User: The target is an addiction module antitoxin from Burkholderiaceae.

Target sequence: MTPRPIIWAYEAREIFLEYLFFISEKDQGAAERLFEQVERSLEPVAYFPYSGRPGRVPGTREIVSHPNYIAIYEVHDDFIEVVDFTHAKKLYPPSE

Starting binder sequence: SRENELKRLFRRLLQNILDRIEAGSDESGEDLLNELQAIVEEYAPLILSPKHVRIIRTLINQVKADGTLTDAQIKRFIKKAIRLLKRWARPKQ

Model: All structures and changes in binding described here are computational predictions, not experimental observations.

User: What does Lys51Glu do in the binder's third helix?

Model: Predicted affinity decreases. Lys51 lies against the target's Glu32 and Glu36 and forms a salt bridge with the latter. The variant has no reliably modelled pose, plausibly because a glutamate is repelled by those two acids. The starting design stays.

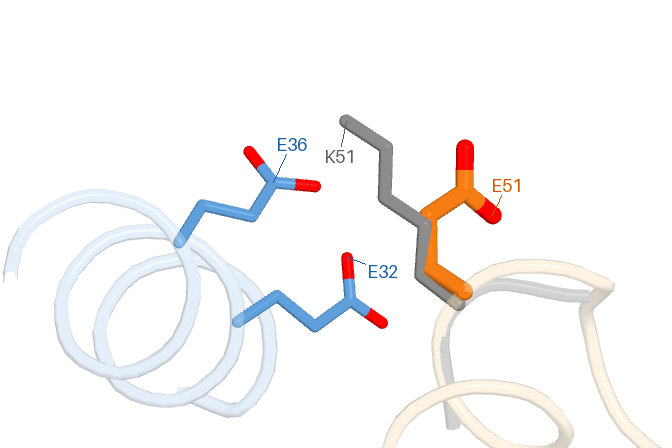
Lys51Glu beside target Glu32 and Glu36, with the old side chain gray, the new one orange and target residues blue. Only one of the repeated predictions is pictured each time, with dashes for its possible hydrogen bonds; the discussion ignores those that don't recur across predictions.

User: And Arg87Val, in the fourth helix?

Model: This variant is predicted to bind far more tightly. Arg87 touches target Glu25 and hydrogen-bonds to the backbone of Ser24 and Glu25. Valine rests against both residues and Phe21, and makes a backbone hydrogen bond with target Gln28. Binder Leu84 also gains target Leu20, and binder Arg90 pairs with Glu25. A compact nonpolar group probably fits better beside the aromatic ring. This becomes the best design so far, on which changes are now made.

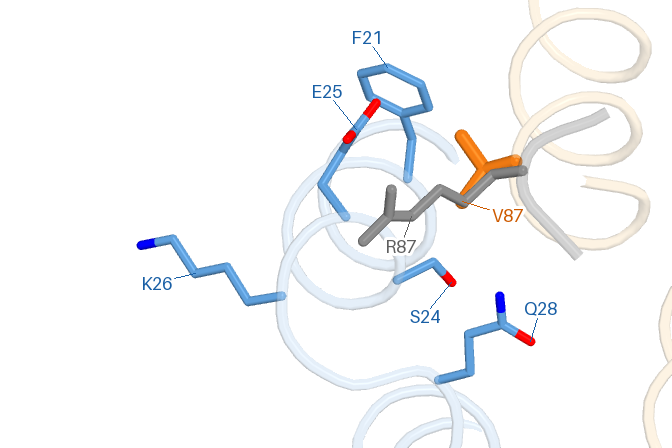
Arg87Val with target Phe21, Ser24, Glu25 and Gln28.

User: What about Phe77Val/Arg90Ser?

Model: Predicted affinity decreases sharply, so neither change is kept. In the fourth helix, Phe77 meets target Leu17, whereas valine touches Tyr10 instead. In the following loop, serine gives up the salt bridge to target Glu25. The binder's third helix gains a contact with target Arg13 but loses packing against Glu32 and Phe35. Either change could be responsible.

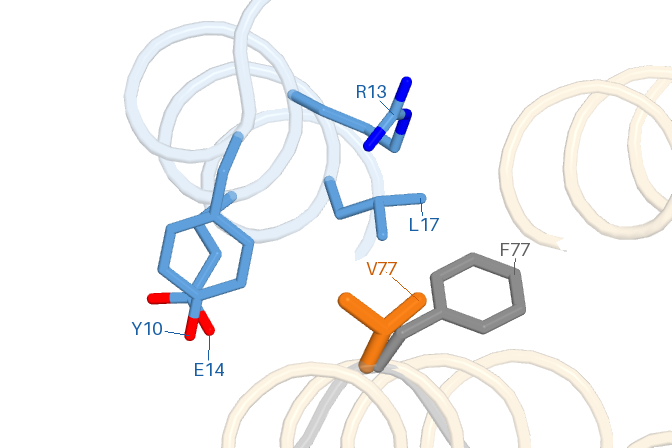
Phe77Val with target Tyr10, Arg13, Glu14 and Leu17.

User: How does Leu84Glu fare?

Model: It is predicted to bind much more weakly and is dropped. Leu84, in the fourth helix, nestles against target Leu20 and Phe21. No dependable pose emerges with glutamate, likely because burying a charge against these hydrophobic residues is costly.

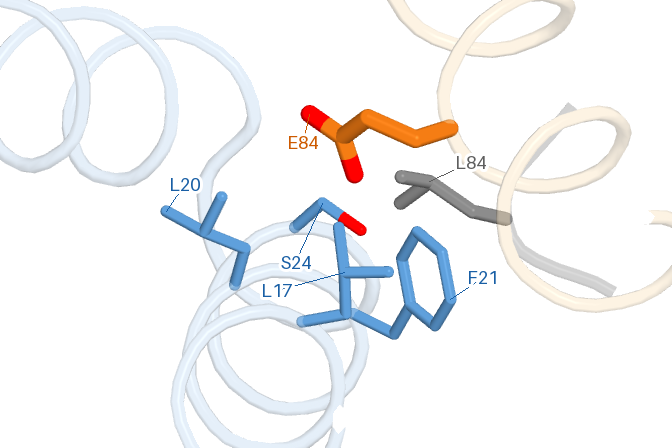
Leu84Glu with target Leu17, Leu20, Phe21 and Ser24.

User: What happens with Lys51Val/Gln73Ala?

Model: There is a large decrease in predicted affinity. Val51 still touches target Glu32 and Glu36 but cannot form a salt bridge. Ala73, in the fourth helix, keeps glutamine's contact with target Tyr10. Binder Ile55 and Leu59 lose target Glu32 and Phe35, respectively. The missing charge is a plausible cause, though it is not isolated here. Both changes are set aside.

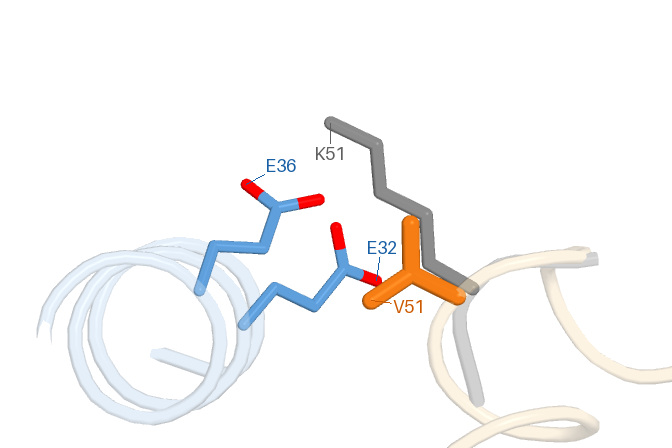
Lys51Val with target Glu32 and Glu36.

User: And Arg90Lys?

Model: Predicted affinity is about the same, and arginine stays. Its salt bridge to target Glu25 disappears, and lysine finds no lasting partner. That bridge therefore seems dispensable, which casts suspicion on Phe77Val in the earlier pair.

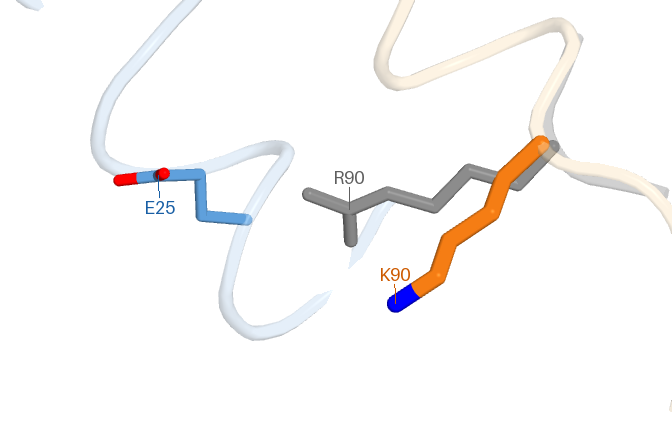
Arg90Lys with target Glu25.

User: What does Asp66Glu do, in the loop between the third and fourth helices?

Model: It leaves predicted affinity essentially unchanged. Asp66 only grazes target Trp8 and Arg13, while the longer glutamate forms a salt bridge with Arg13. Binder Gln73 gains a backbone hydrogen bond with target Tyr10, but binder Lys80 loses target Leu17. These shifts may offset each other. Aspartate is retained.

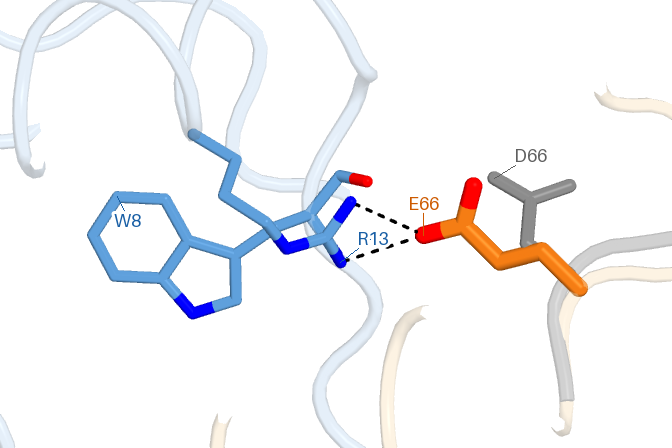
Asp66Glu with target Trp8 and Arg13.

User: How about Asp66Ala/Gln73Trp?

Model: The pair is predicted to bind far more weakly and is not kept. Asp66 brushes target Trp8 and Arg13, and Gln73 rests on target Tyr10, but the variant cannot be placed with confidence. Tryptophan may be too bulky, or removing the acid near Arg13 may matter.

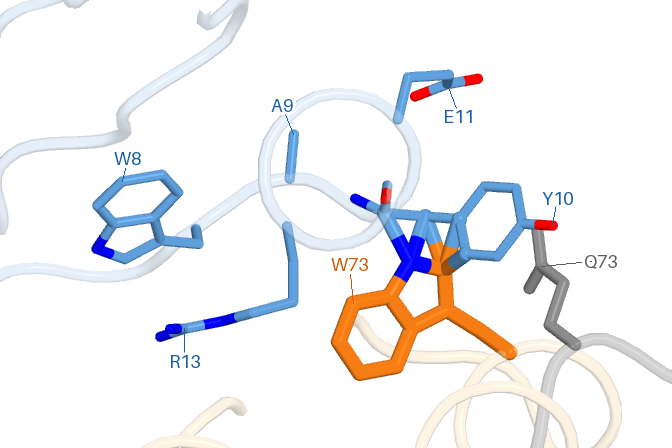
Gln73Trp with target Trp8, Tyr10 and Arg13.

User: What comes of Lys80Asn/Arg83Phe, both in the fourth helix?

Model: Predicted affinity decreases steeply. Lys80 lies along target Glu14 and Leu17 and pairs with Glu18, while the shorter, neutral asparagine keeps only Leu17. Position 83 touches target Phe21 with either side chain. Binder Leu59 also loses target Phe35, and binder Arg76 its hydrogen bond to target Tyr10. The best design so far stands.

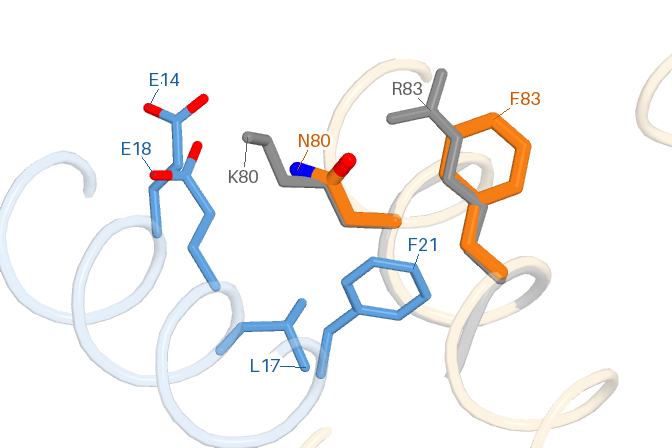
Lys80Asn/Arg83Phe with target Glu14, Leu17, Glu18 and Phe21.

User: And Arg83Phe alone?

Model: It is predicted to bind more weakly, so Arg83 stays. Both side chains meet target Phe21, so the contacts do not explain the loss, though a positive charge may suit this acidic target helix. The larger drop for the pair suggests that Lys80Asn adds its own cost.

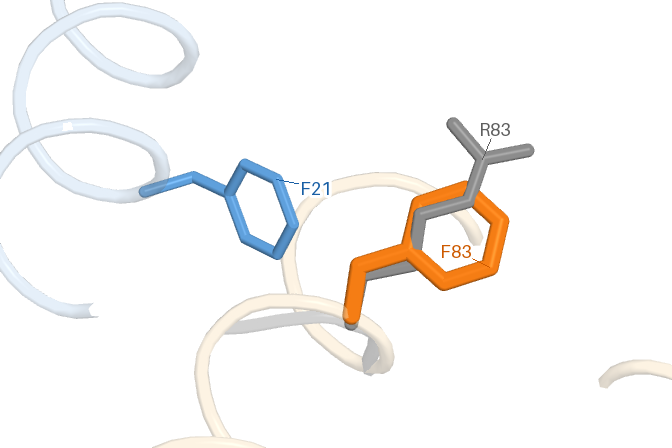
Arg83Phe with target Phe21.

User: What about Gln73Glu?

Model: Predicted affinity holds steady, and the change is not adopted. Glutamate leans on target Tyr10 as the similarly shaped glutamine does, so this contact appears to tolerate a negative charge.

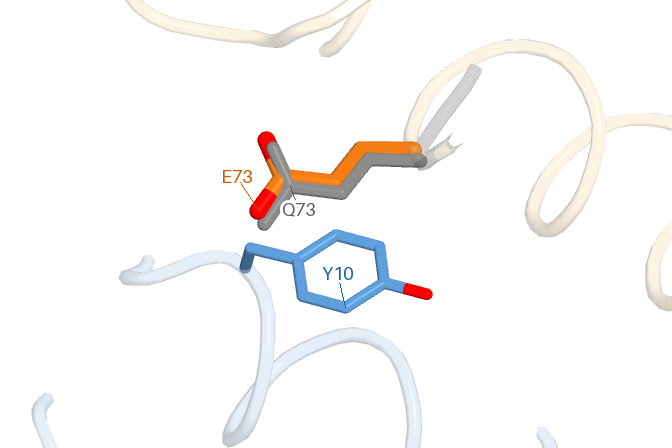
Gln73Glu with target Tyr10.

User: How does His52Leu/Arg76Ser fare?

Model: Predicted affinity increases greatly. In the third helix, His52 touches target Gln28 and Glu32 and hydrogen-bonds to Glu32; leucine keeps only the packing against Glu32. In the fourth, Arg76 lies against target Tyr10 and Glu14, with a hydrogen bond to the first and a salt bridge to the second; serine simply hydrogen-bonds to both. Binder Leu59 gains target Leu17.

The contacts alone do not account for so large a gain. Perhaps less bulk lets the helices settle more snugly, but neither change can be credited separately. Both join Val87 in the best design so far.

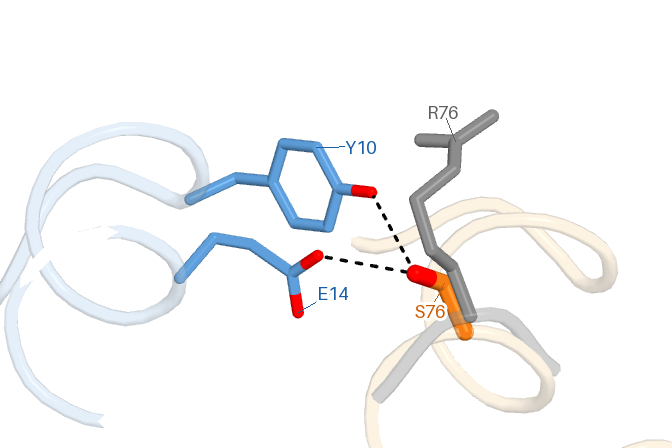
Arg76Ser with target Tyr10 and Glu14.

User: On that design, what does Gln62Glu/Gln73Glu do?

Model: It makes no appreciable difference to predicted affinity and is not carried forward. Gln62, in the third helix, skims target Trp8 and Arg13, and glutamate skims only Arg13. Position 73 stays on target Tyr10. Binder Asp66 loses the salt bridge it makes with Arg13 in the best design so far, apparently at little cost.

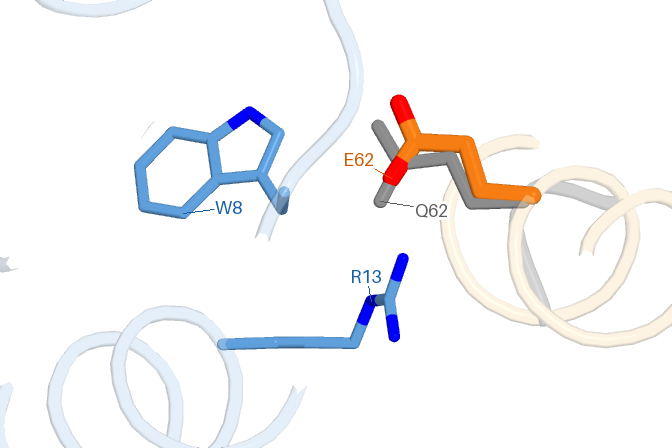
Gln62Glu with target Trp8 and Arg13.

User: And Lys51His/Leu59Phe, both in the third helix?

Model: This variant is predicted to bind more weakly. Histidine replaces lysine's packing and salt bridge with a hydrogen bond to target Glu36. Leu59 touches target Leu17 and Phe35, whereas phenylalanine reaches Trp8, Arg13, Phe16 and Leu17. Binder Gln62 gains a hydrogen bond to the backbone of target Ile6, but binder Ile55, Thr58 and Ser76 lose their respective links to target Glu32, Phe35 and Tyr10. The new contacts seem not to repay those lost, and neither change is kept.

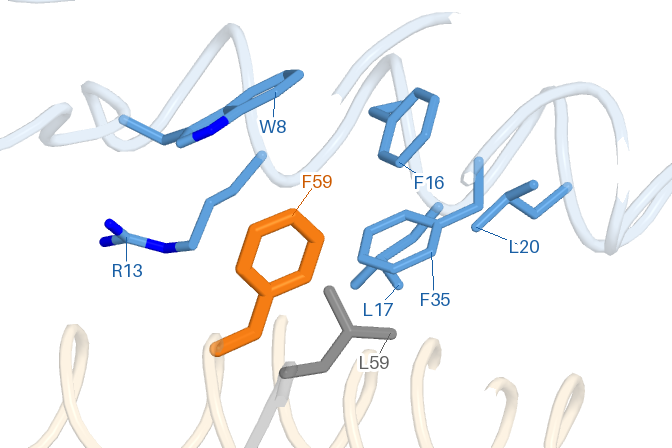
Leu59Phe with target Trp8, Arg13, Phe16, Leu17 and Phe35.

User: What happens with Gln73Val?

Model: Predicted affinity is roughly level, so glutamine remains. Valine also rests on target Tyr10. Binder Leu59 trades target Leu17 for Arg13, while binder Asp66 and Ser76 lose their bonds to Arg13 and Tyr10, respectively. This end of the interface appears to allow some rearrangement.

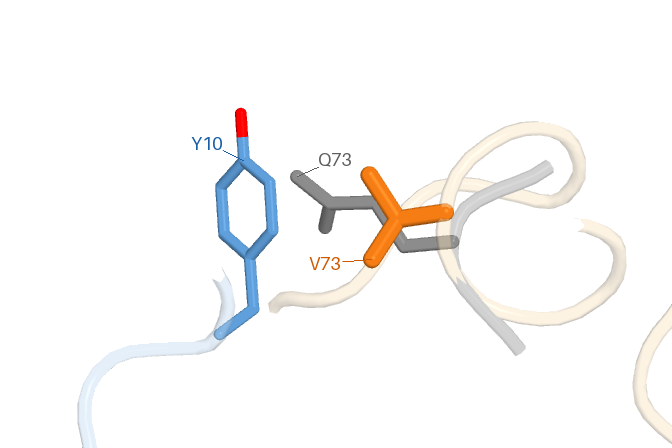
Gln73Val with target Tyr10.

User: How about Lys51Val/Trp88Leu?

Model: Predicted affinity decreases by a wide margin. Val51 touches only target Glu36, without the salt bridge. Trp88, in the fourth helix, hydrogen-bonds to target Ser24 and meets Gln28 through packing and a backbone hydrogen bond; leucine retains just the packing. Binder Leu59 gains target Arg13, but the third helix sheds contacts with target Glu32 and Phe35. Both changes may contribute, and both are discarded.

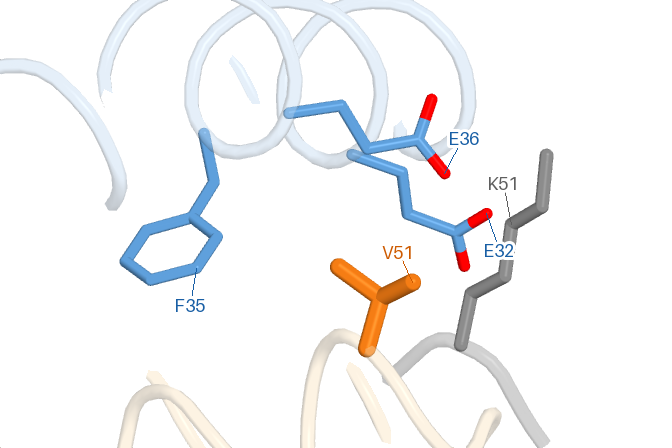
Lys51Val with target Glu32, Phe35 and Glu36.

User: And Leu52Phe/Trp88Leu?

Model: The design is predicted to bind much more weakly and is set aside. Phe52 adds target Ala31 to leucine's contact with Glu32. Leu88 keeps both interactions with target Gln28 but lacks the ring NH to donate to Ser24. Binder Leu59 and Phe77 gain links to target Arg13 and Glu14, yet third-helix packing on Glu32 and Phe35 again thins. Trp88Leu is the shared suspect, although neither pair isolates it.

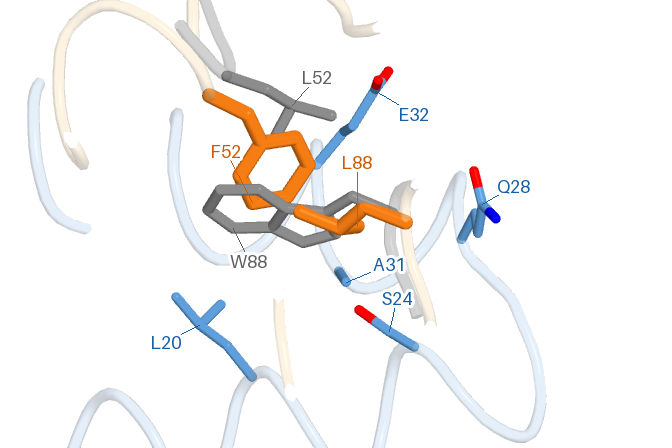
Leu52Phe/Trp88Leu, with the old binder laid onto the new pose, beside target Ser24, Gln28, Ala31 and Glu32.

User: What does Arg83Trp/Trp88Asn do?

Model: It decreases predicted affinity greatly and is not kept. In the best design so far, Arg83 pairs with target Glu18 and touches Phe21, while Trp88 engages target Ser24 and Gln28. The variant yields no trustworthy pose, possibly because it removes both the charge at 83 and the broad ring at 88.

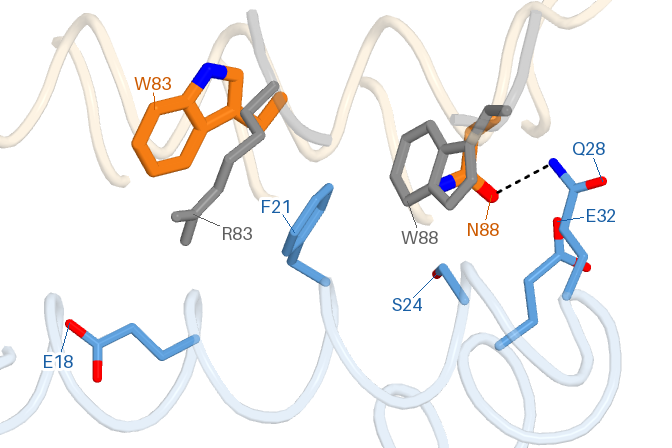
Arg83Trp/Trp88Asn with target Glu18, Phe21, Ser24 and Gln28.

User: What about Asp66Glu/Phe77Leu?

Model: Predicted affinity scarcely moves, so neither is adopted. Glu66 keeps the salt bridge to target Arg13, touches Ile7 and Trp8, and hydrogen-bonds to Trp8's backbone. Leu77 exchanges target Leu17 for Tyr10, Arg13 and Glu14. Binder Ser76 gains packing against Tyr10 but loses its hydrogen bond to Glu14. Leucine may fill the space better than valine does, or Glu66 may compensate for it.

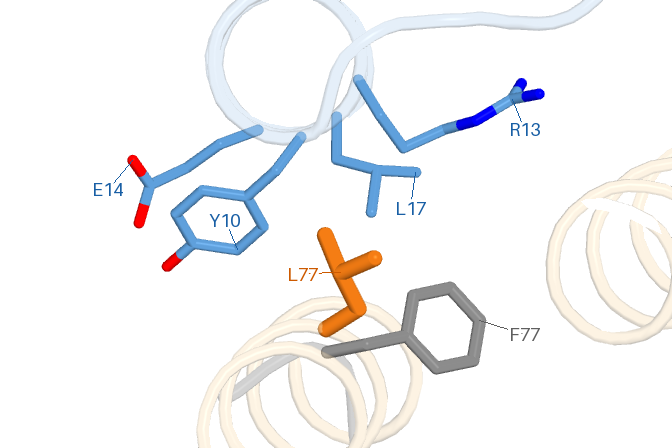
Phe77Leu with target Tyr10, Arg13, Glu14 and Leu17.

User: Which design is best overall?

Model: The one carrying His52Leu/Arg76Ser/Arg87Val. It is predicted to bind far more tightly than the start, with a confidently modelled interface.

Its sequence: SRENELKRLFRRLLQNILDRIEAGSDESGEDLLNELQAIVEEYAPLILSPKLVRIIRTLINQVKADGTLTDAQIKSFIKKAIRLLKVWARPKQ

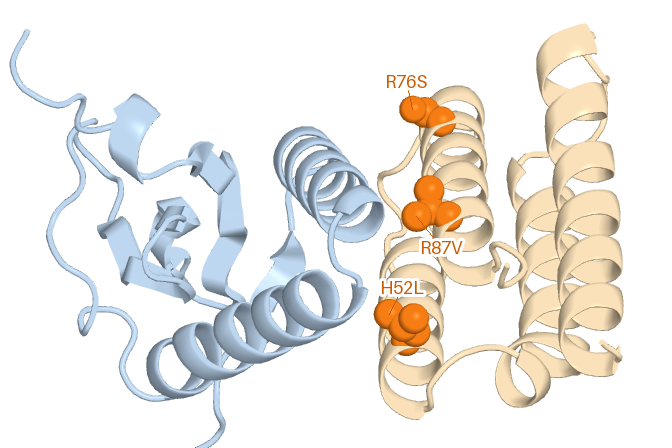
The whole final complex, with the target pale blue, the binder pale orange and side chains that differ from the start as orange spheres.

User: What does this target want from a binder?

Model: The predictions favor a nonpolar center: binder Leu84 and Val87 over the target's Leu20 and Phe21 patch, Phe77 on target Leu17, and Ile55, Thr58 and Leu59 around target Phe35. Beside it, they favor positive side chains facing acids, with binder Lys51 at target Glu36 and binder Lys80 and Arg83 at target Glu18. They also favor Trp88 by target Ser24 and Gln28, and the binder's Leu52 and Ser76 as a pair.

Binder position 73 tolerates glutamate or valine, 66 glutamate, and 90 lysine. The predictions argue against acids at 51 or 84 and phenylalanine at 83. Less certainly, since the changes come in pairs, they disfavor removing the charge at 51 or 80, shrinking 77 to valine, or replacing Trp88 with something smaller.